Variants of a minibinder against a HigA antidote protein

Target, a bacterial addiction module antidote protein of the HigA family: MTDAPVTIGMRPPHPGVFIREEVLEPLDLSVAQAADALGVRRATLSDLVNGKAALSPEMALRIEKAFGMSMDTLLKMQAWFDACAMRDRSDQIAVKRFVPKASAQS

Starting binder, 88 residues: SYENLSEKEKFAILRRRAFQVALGFALEAGLPDLWLEFYALLKSGVGTKEEEEKVFRKVLATKNPAEAAEVMREFIKEMRKKIAEMQQ

Predicted structure:
Amino acid sequence: MTDAPVTIGMRPPHPGVFIREEVLEPLDLSVAQAADALGVRRATLSDLVNGKAALSPEMALRIEKAFGMSMDTLLKMQAWFDACAMRDRSDQIAVKRFVPKASAQS
Amino acid sequence: SYENLSEKEKFAILRRRAFQVALGFALEAGLPDLWLEFYALLKSGVGTKEEEEKVFRKVLATKNPAEAAEVMREFIKEMRKKIAEMQQ
């Protein structure tokens, strides 16, 4: 019998890359066409779908309206992506656990 | 309208809806790595289109995190078996 663990260390996709691969590419939509549908500048959408910019709540709502993807789920995905990225840099953040000065142990 | 969509477009809608439902339930259950493996296997193309459509419809029928997790685990198990057989 094998006891192989669930794959550990896999990174979540950037939400913008997920949107490009699961919405834009299957519909053969260019960034320009999708930006028009979303009512945003081409450069703004380009940064998102190339993983250069975070997914904002407003953009998530626009994507829900235009393409039917849940805004709430996309924002959770962004938070998950950000948490993983920050944990990768954990050693660069020198902060210790705060310890309250409690005196009520008697 | 939905009726005017090509079969390719209908499948794309089914696929992204299933990915979203599975992700929402996986995060609720505290099982994000389960969804990552599910997503990676589907992106890899190891399953046939029929197997993919079947699992997408099963995911969309789930009502809670435990049901969604079981659907994902079953699919992962079947795809791992196919991969192991291809490596013999």

Two binder helices lie against a mostly helical site. The target offers nonpolar side chains, including Phe18, Met69, Met77 and Trp80, a loop spanning Met10 to Pro13, and the acidic Glu21, Glu22 and Asp28. All structures and binding effects described here are computed, and none is measured. Mutations are always in the binder, and each variant is compared with the baseline, the best design so far.

1. Q: Binder Tyr39, in helix 2, rests against target Phe18 and hydrogen-bonds to target Glu22. What does p.Tyr39Arg do? A: The predicted effect is neutral, and the baseline stands. Arginine keeps the Phe18 contact and forms salt bridges with target Glu21 and Glu22. However, binder Lys43 loses its bridge to Glu22 and two nonpolar contacts disappear, so gains and losses may cancel.

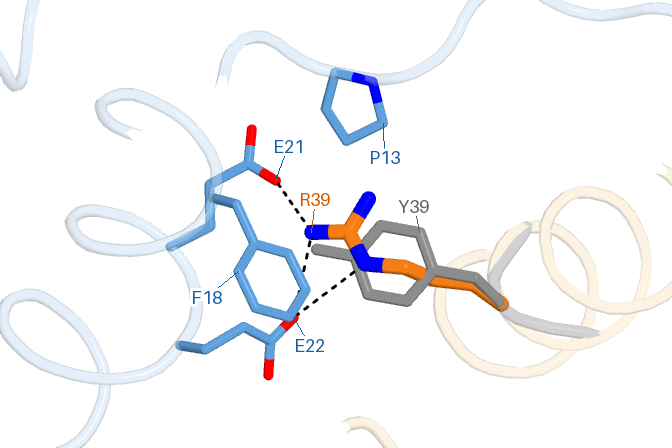
The p.Tyr39Arg site, with the old side chain gray, the new one orange, and target Pro13, Phe18, Glu21 and Glu22 blue. The close-ups each come from a single predicted structure, whose polar contacts are dashed; the text counts only contacts that most of the models share.

2. Q: Binder Lys8 pairs with target Asp28, and binder Lys43 with target Glu21 and Glu22. How does p.Lys8Ser + p.Lys43Asn fare? A: The predicted effect is strongly negative, so both lysines stay. Serine only grazes target Pro26, and asparagine hardly reaches target Glu22. The missing salt bridges are the likely cause, though this variant cannot separate the two mutations.

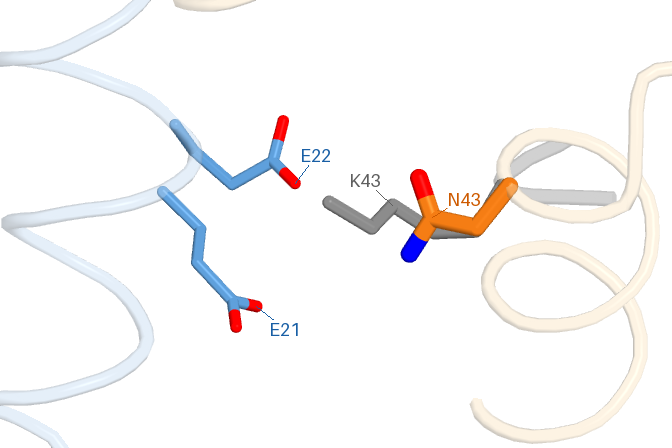
The p.Lys43Asn mutation beside target Glu21 and Glu22.

3. Q: In helix 1, binder Leu23 lies against target Thr73, Met77 and Trp80. What follows from p.Leu23Tyr? A: A large negative effect is predicted, and leucine is retained. The tyrosine cannot be placed reliably, so its contacts are unknown. Its bulky ring may not fit against this target helix.

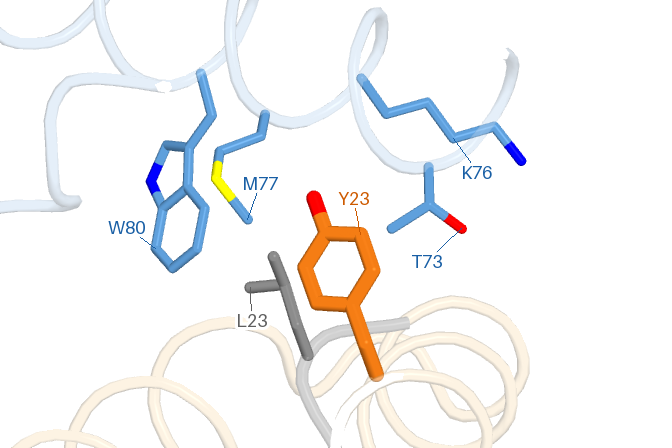
The p.Leu23Tyr mutation with target Thr73, Lys76, Met77 and Trp80.

4. Q: Binder Lys43, in helix 2, bridges target Glu21 and Glu22. What is the effect of p.Lys43Arg? A: The prediction is negative, leaving the baseline unchanged. Arginine pairs with target Glu21 and Glu25, while binder Tyr39 gains a hydrogen bond to Glu21. Trading Glu22 for Glu25 may be unfavorable on this baseline, even with the charge preserved.

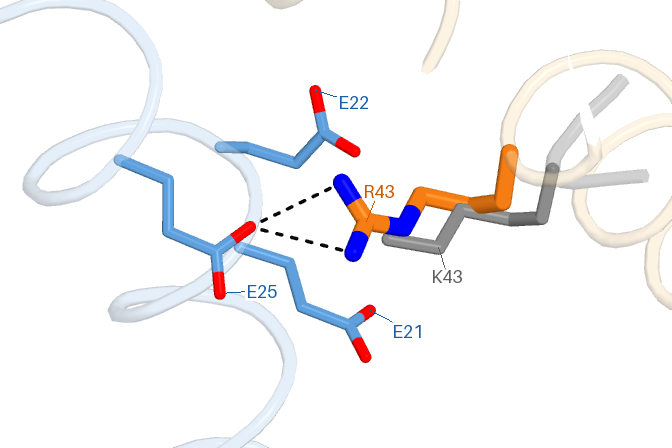
The p.Lys43Arg mutation with target Glu21, Glu22 and Glu25.

5. Q: Binder Leu36, in helix 2, touches target Met10, Arg11, Pro12 and Trp80. What happens with p.Leu36Ile? A: The predicted effect is strongly negative, and leucine stays. Isoleucine touches the same residues, so the contacts do not explain the result. Branching nearer the backbone might suit the helix or the local fit less well.

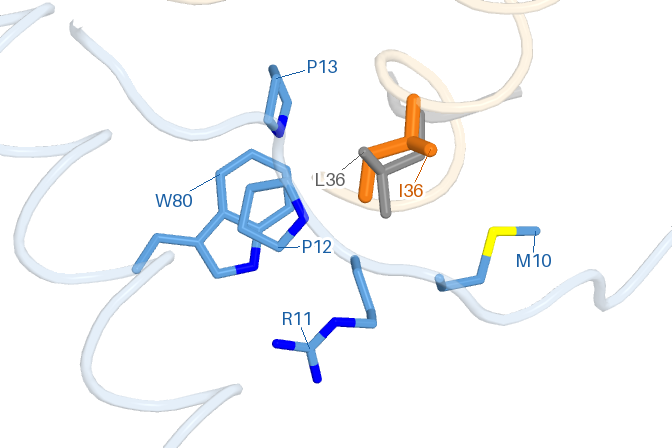
The p.Leu36Ile mutation with target Met10 to Pro13 and Trp80.

6. Q: Binder Arg16, in helix 1, hydrogen-bonds to the backbone of target Phe67 and contacts target Met69, while binder Glu37, in helix 2, grazes target Met10. How does p.Arg16Met + p.Glu37Met compare? A: With a positive predicted effect, the pair becomes the baseline. Met16 nestles against target Val23, Phe67 and Met69, whereas Met37 only brushes target Thr7 and Met10. Added nonpolar packing may outweigh contacts lost by binder Phe19 and Trp35, but neither mutation can be credited alone.

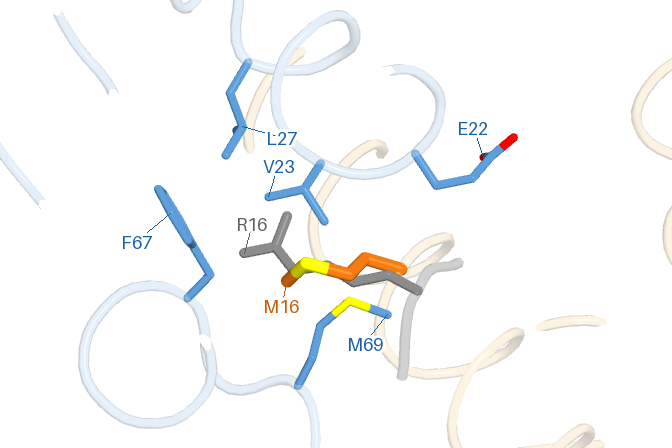
The p.Arg16Met mutation with target Val23, Phe67 and Met69.

7. Q: Binder Phe19, in helix 1, now leans on target Glu22. What does p.Phe19Leu bring? A: The predicted effect is positive, and Leu19 is carried forward. It meets both target Phe18 and Glu22, although binder Gln20 loses its packing against target Ser70. The smaller side chain probably settles beside the Phe18 ring more easily.

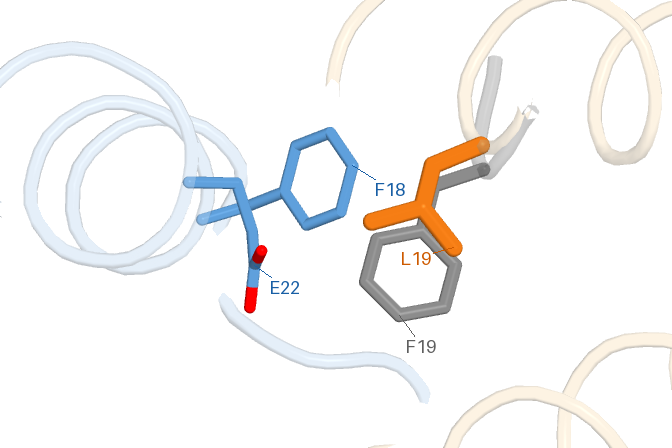
The p.Phe19Leu mutation beside target Phe18 and Glu22.

8. Q: Binder Gln20, in helix 1, contacts target Met69 and hydrogen-bonds to the backbone of target Ser70. What comes of p.Gln20Met? A: A positive effect is predicted, and Met20 joins the baseline. It gives up the hydrogen bond and sits among target Phe18, Met69, Thr73 and Leu74. This largely hydrophobic patch appears to prefer a nonpolar partner, even though binder Met16 loses target Val23 and binder Leu23 loses target Trp80.

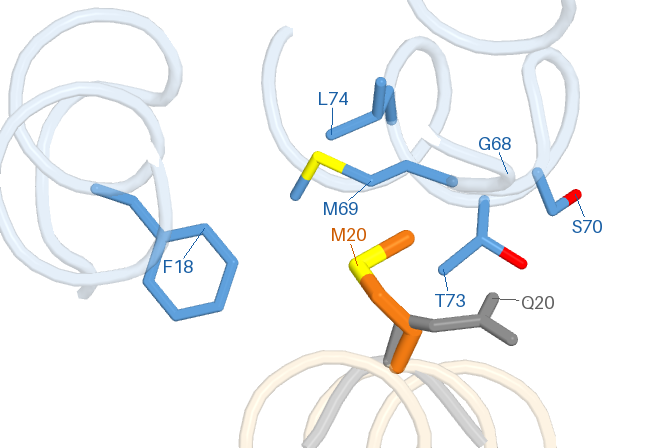
The p.Gln20Met mutation with target Phe18, Met69, Ser70, Thr73 and Leu74.

9. Q: Binder Ala12, in helix 1, sits against target Pro26 and Leu27. How does p.Ala12Ile fare? A: Essentially no change is predicted, so alanine remains. Isoleucine reaches the same partners, suggesting that extra bulk finds little more to bury here.

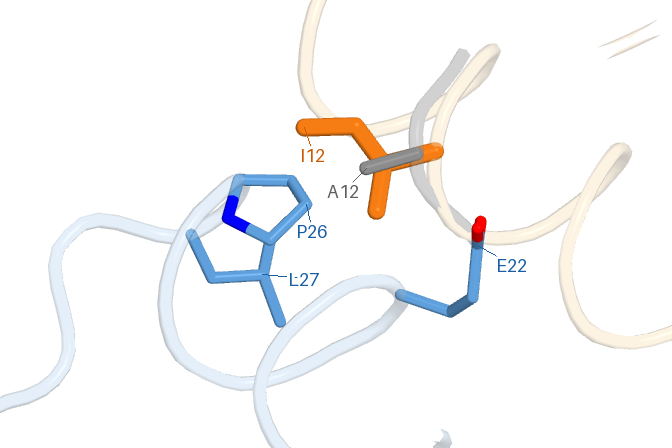
The p.Ala12Ile mutation with target Glu22, Pro26 and Leu27.

10. Q: Binder Met16 touches target Met69, and binder Leu23 touches target Thr73 and Met77. What does p.Met16Lys + p.Leu23Val do? A: The pair is predicted to be neutral and is not adopted. Lysine contacts target Val23 and Met69 and hydrogen-bonds to the backbone of target Phe67, while valine keeps only Met77. Both mutations may be tolerated, or one may offset the other.

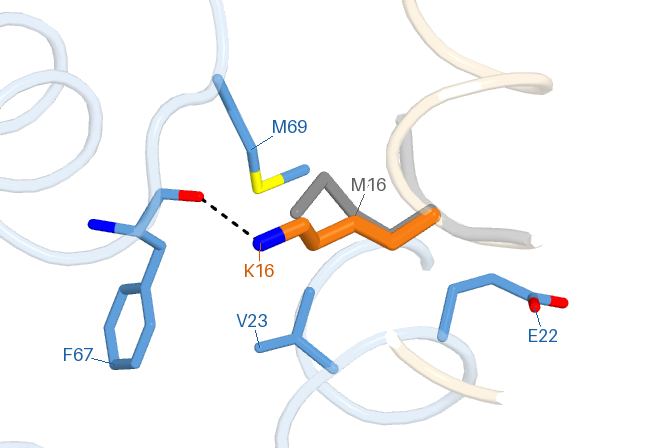
The p.Met16Lys mutation with target Glu22, Val23, Phe67 and Met69.

11. Q: Binder Met20 lies among target Phe18, Met69, Thr73 and Leu74. What follows from p.Met20Val? A: The predicted effect is neutral, and methionine stays. Valine keeps all those partners but Leu74. Binder Met16 also gains target Val23 and Leu27, and binder Arg17 hydrogen-bonds to the backbone of target Phe67. Nonpolar character may matter more than length at position 20.

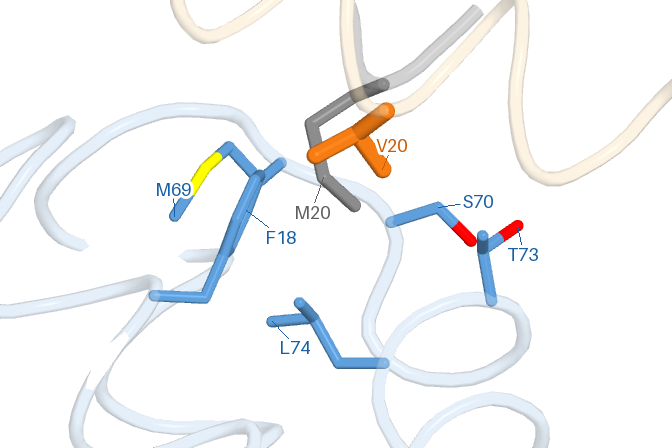
The p.Met20Val mutation with target Phe18, Met69, Thr73 and Leu74.

12. Q: Binder Ala12 meets target Pro26 and Leu27, and binder Leu36 meets target Met10, Arg11 and Trp80. How does p.Ala12Arg + p.Leu36Asp compare? A: The prediction is negative, and neither mutation is kept. Arginine retains alanine's partners, but aspartate holds only Trp80, and binder Glu9 loses target Leu27. A short, charged residue at the largely nonpolar position 36 site is a plausible cause, though Arg12 may contribute.

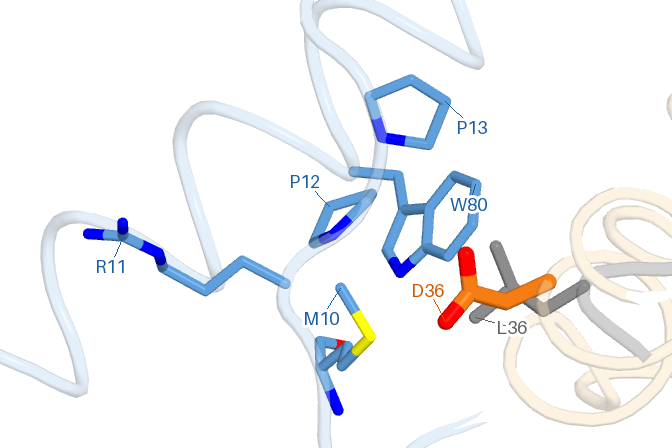
The p.Leu36Asp mutation with target Met10 to Pro13 and Trp80.

13. Q: Binder Met37 makes only glancing contact with target Met10. What happens with p.Met37Trp? A: A neutral predicted effect leaves the baseline in place. Tryptophan rests more fully on Met10, and binder Leu23 regains target Trp80. Contact at this apparent edge of the interface may be worth little.

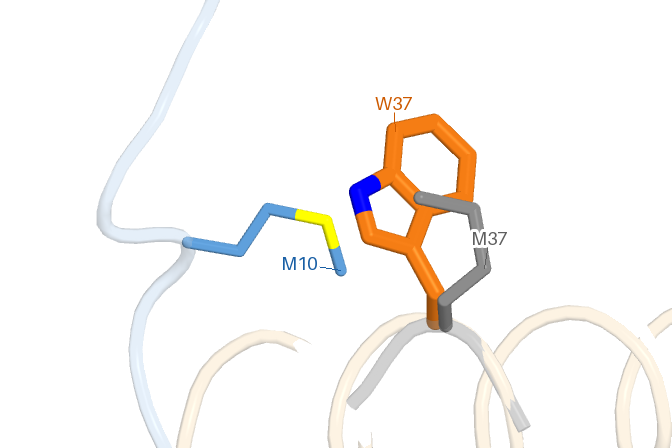
The p.Met37Trp mutation beside target Met10.

14. Q: On the present baseline, binder Lys43 forms a salt bridge with target Glu21. What does p.Lys43Arg do here? A: The predicted effect is neutral, and lysine is retained. Arginine lies against target Glu21 and pairs with both it and Glu22. Unlike in variant 4, no bridge to Glu22 is surrendered, which may explain the different outcome.

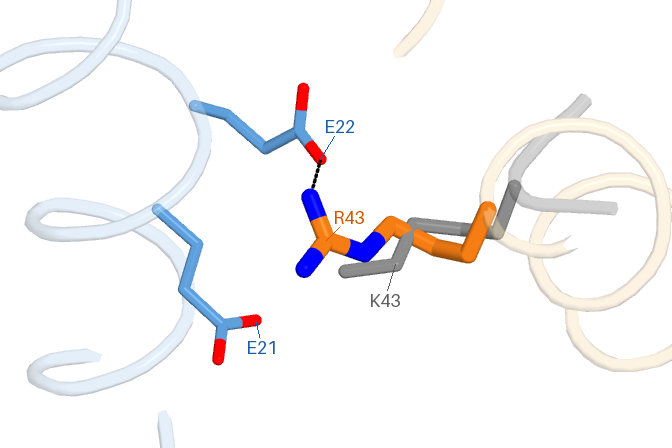
The p.Lys43Arg mutation beside target Glu21 and Glu22.

15. Q: Binder Lys8, in helix 1, pairs with target Asp28. What is the effect of p.Lys8Trp? A: No appreciable change is predicted, and the baseline holds. Tryptophan loses the salt bridge and only skims target Pro26. That bridge seems dispensable, which points toward Lys43 as the costlier loss in variant 2, although the baseline and replacement differ.

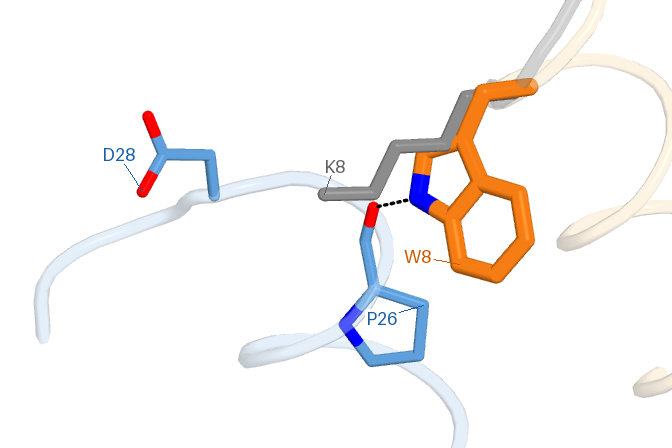
The p.Lys8Trp mutation with target Pro26 and Asp28.

16. Q: Binder Gly24, in helix 1, scarcely reaches target Thr73, and binder Lys43 pairs with target Glu21. How does p.Gly24Met + p.Lys43Arg fare? A: The prediction is neutral, so neither is carried forward. Methionine also just brushes Thr73, and arginine bridges target Glu21 and Glu22. Since p.Lys43Arg alone is neutral on this baseline, Met24 probably adds little.

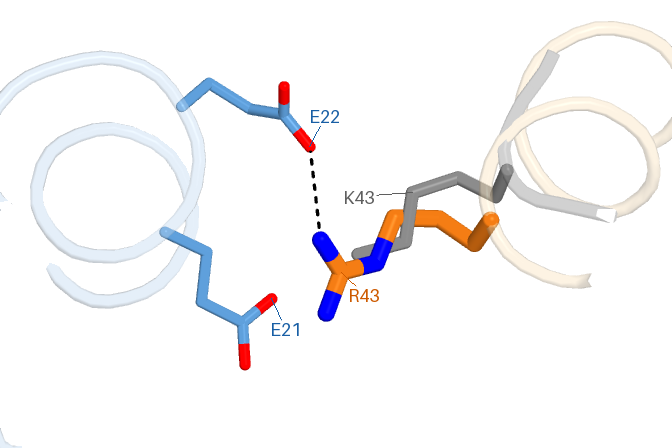
The p.Lys43Arg mutation of this pair, with target Glu21 and Glu22.

The best design overall is variant 8, carrying p.Arg16Met + p.Phe19Leu + p.Gln20Met + p.Glu37Met. Relative to the start, their combined predicted effect is strongly positive, and the interface is modelled with confidence.

Final binder: SYENLSEKEKFAILRMRALMVALGFALEAGLPDLWLMFYALLKSGVGTKEEEEKVFRKVLATKNPAEAAEVMREFIKEMRKKIAEMQQ

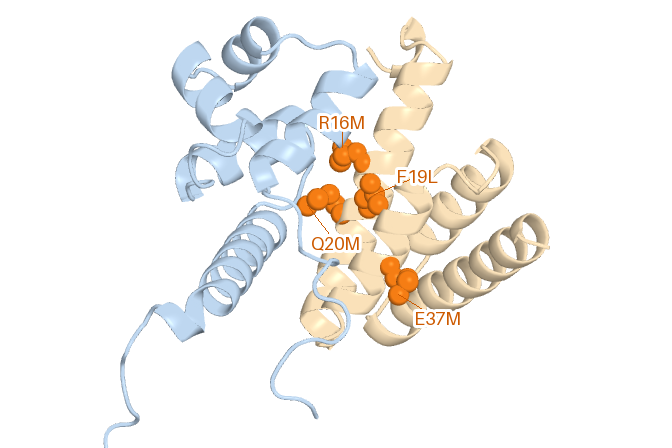
The whole final complex, with the target pale blue, the binder pale orange, and side chains that differ from the start as orange spheres.

For this target, the predictions favor a nonpolar core bordered by positive charge. On binder helix 1, they favor leucine at 19 against target Phe18, and methionine or valine at 20 against target Phe18, Met69 and Thr73. Position 23 suits a modest aliphatic side chain facing target Met77. Methionines at 16 and 37 are favored as a pair, with their separate contributions unresolved.

On helix 2, the predictions favor leucine at 36, between the target's Met10 loop and Trp80, and a basic residue at 43 near target Glu21 and Glu22, with lysine the safer choice. Position 39 accepts tyrosine or arginine. Binder Leu27, Pro32 and Trp35 also contact target Trp80, and binder Arg15 pairs with target Glu22, but no variant tests them.

The predictions argue against tyrosine at 23, isoleucine and probably aspartate at 36, and replacing both Lys8 and Lys43 with small neutral residues. Extra bulk at binder positions 8, 12, 24 and 37 brings no predicted gain.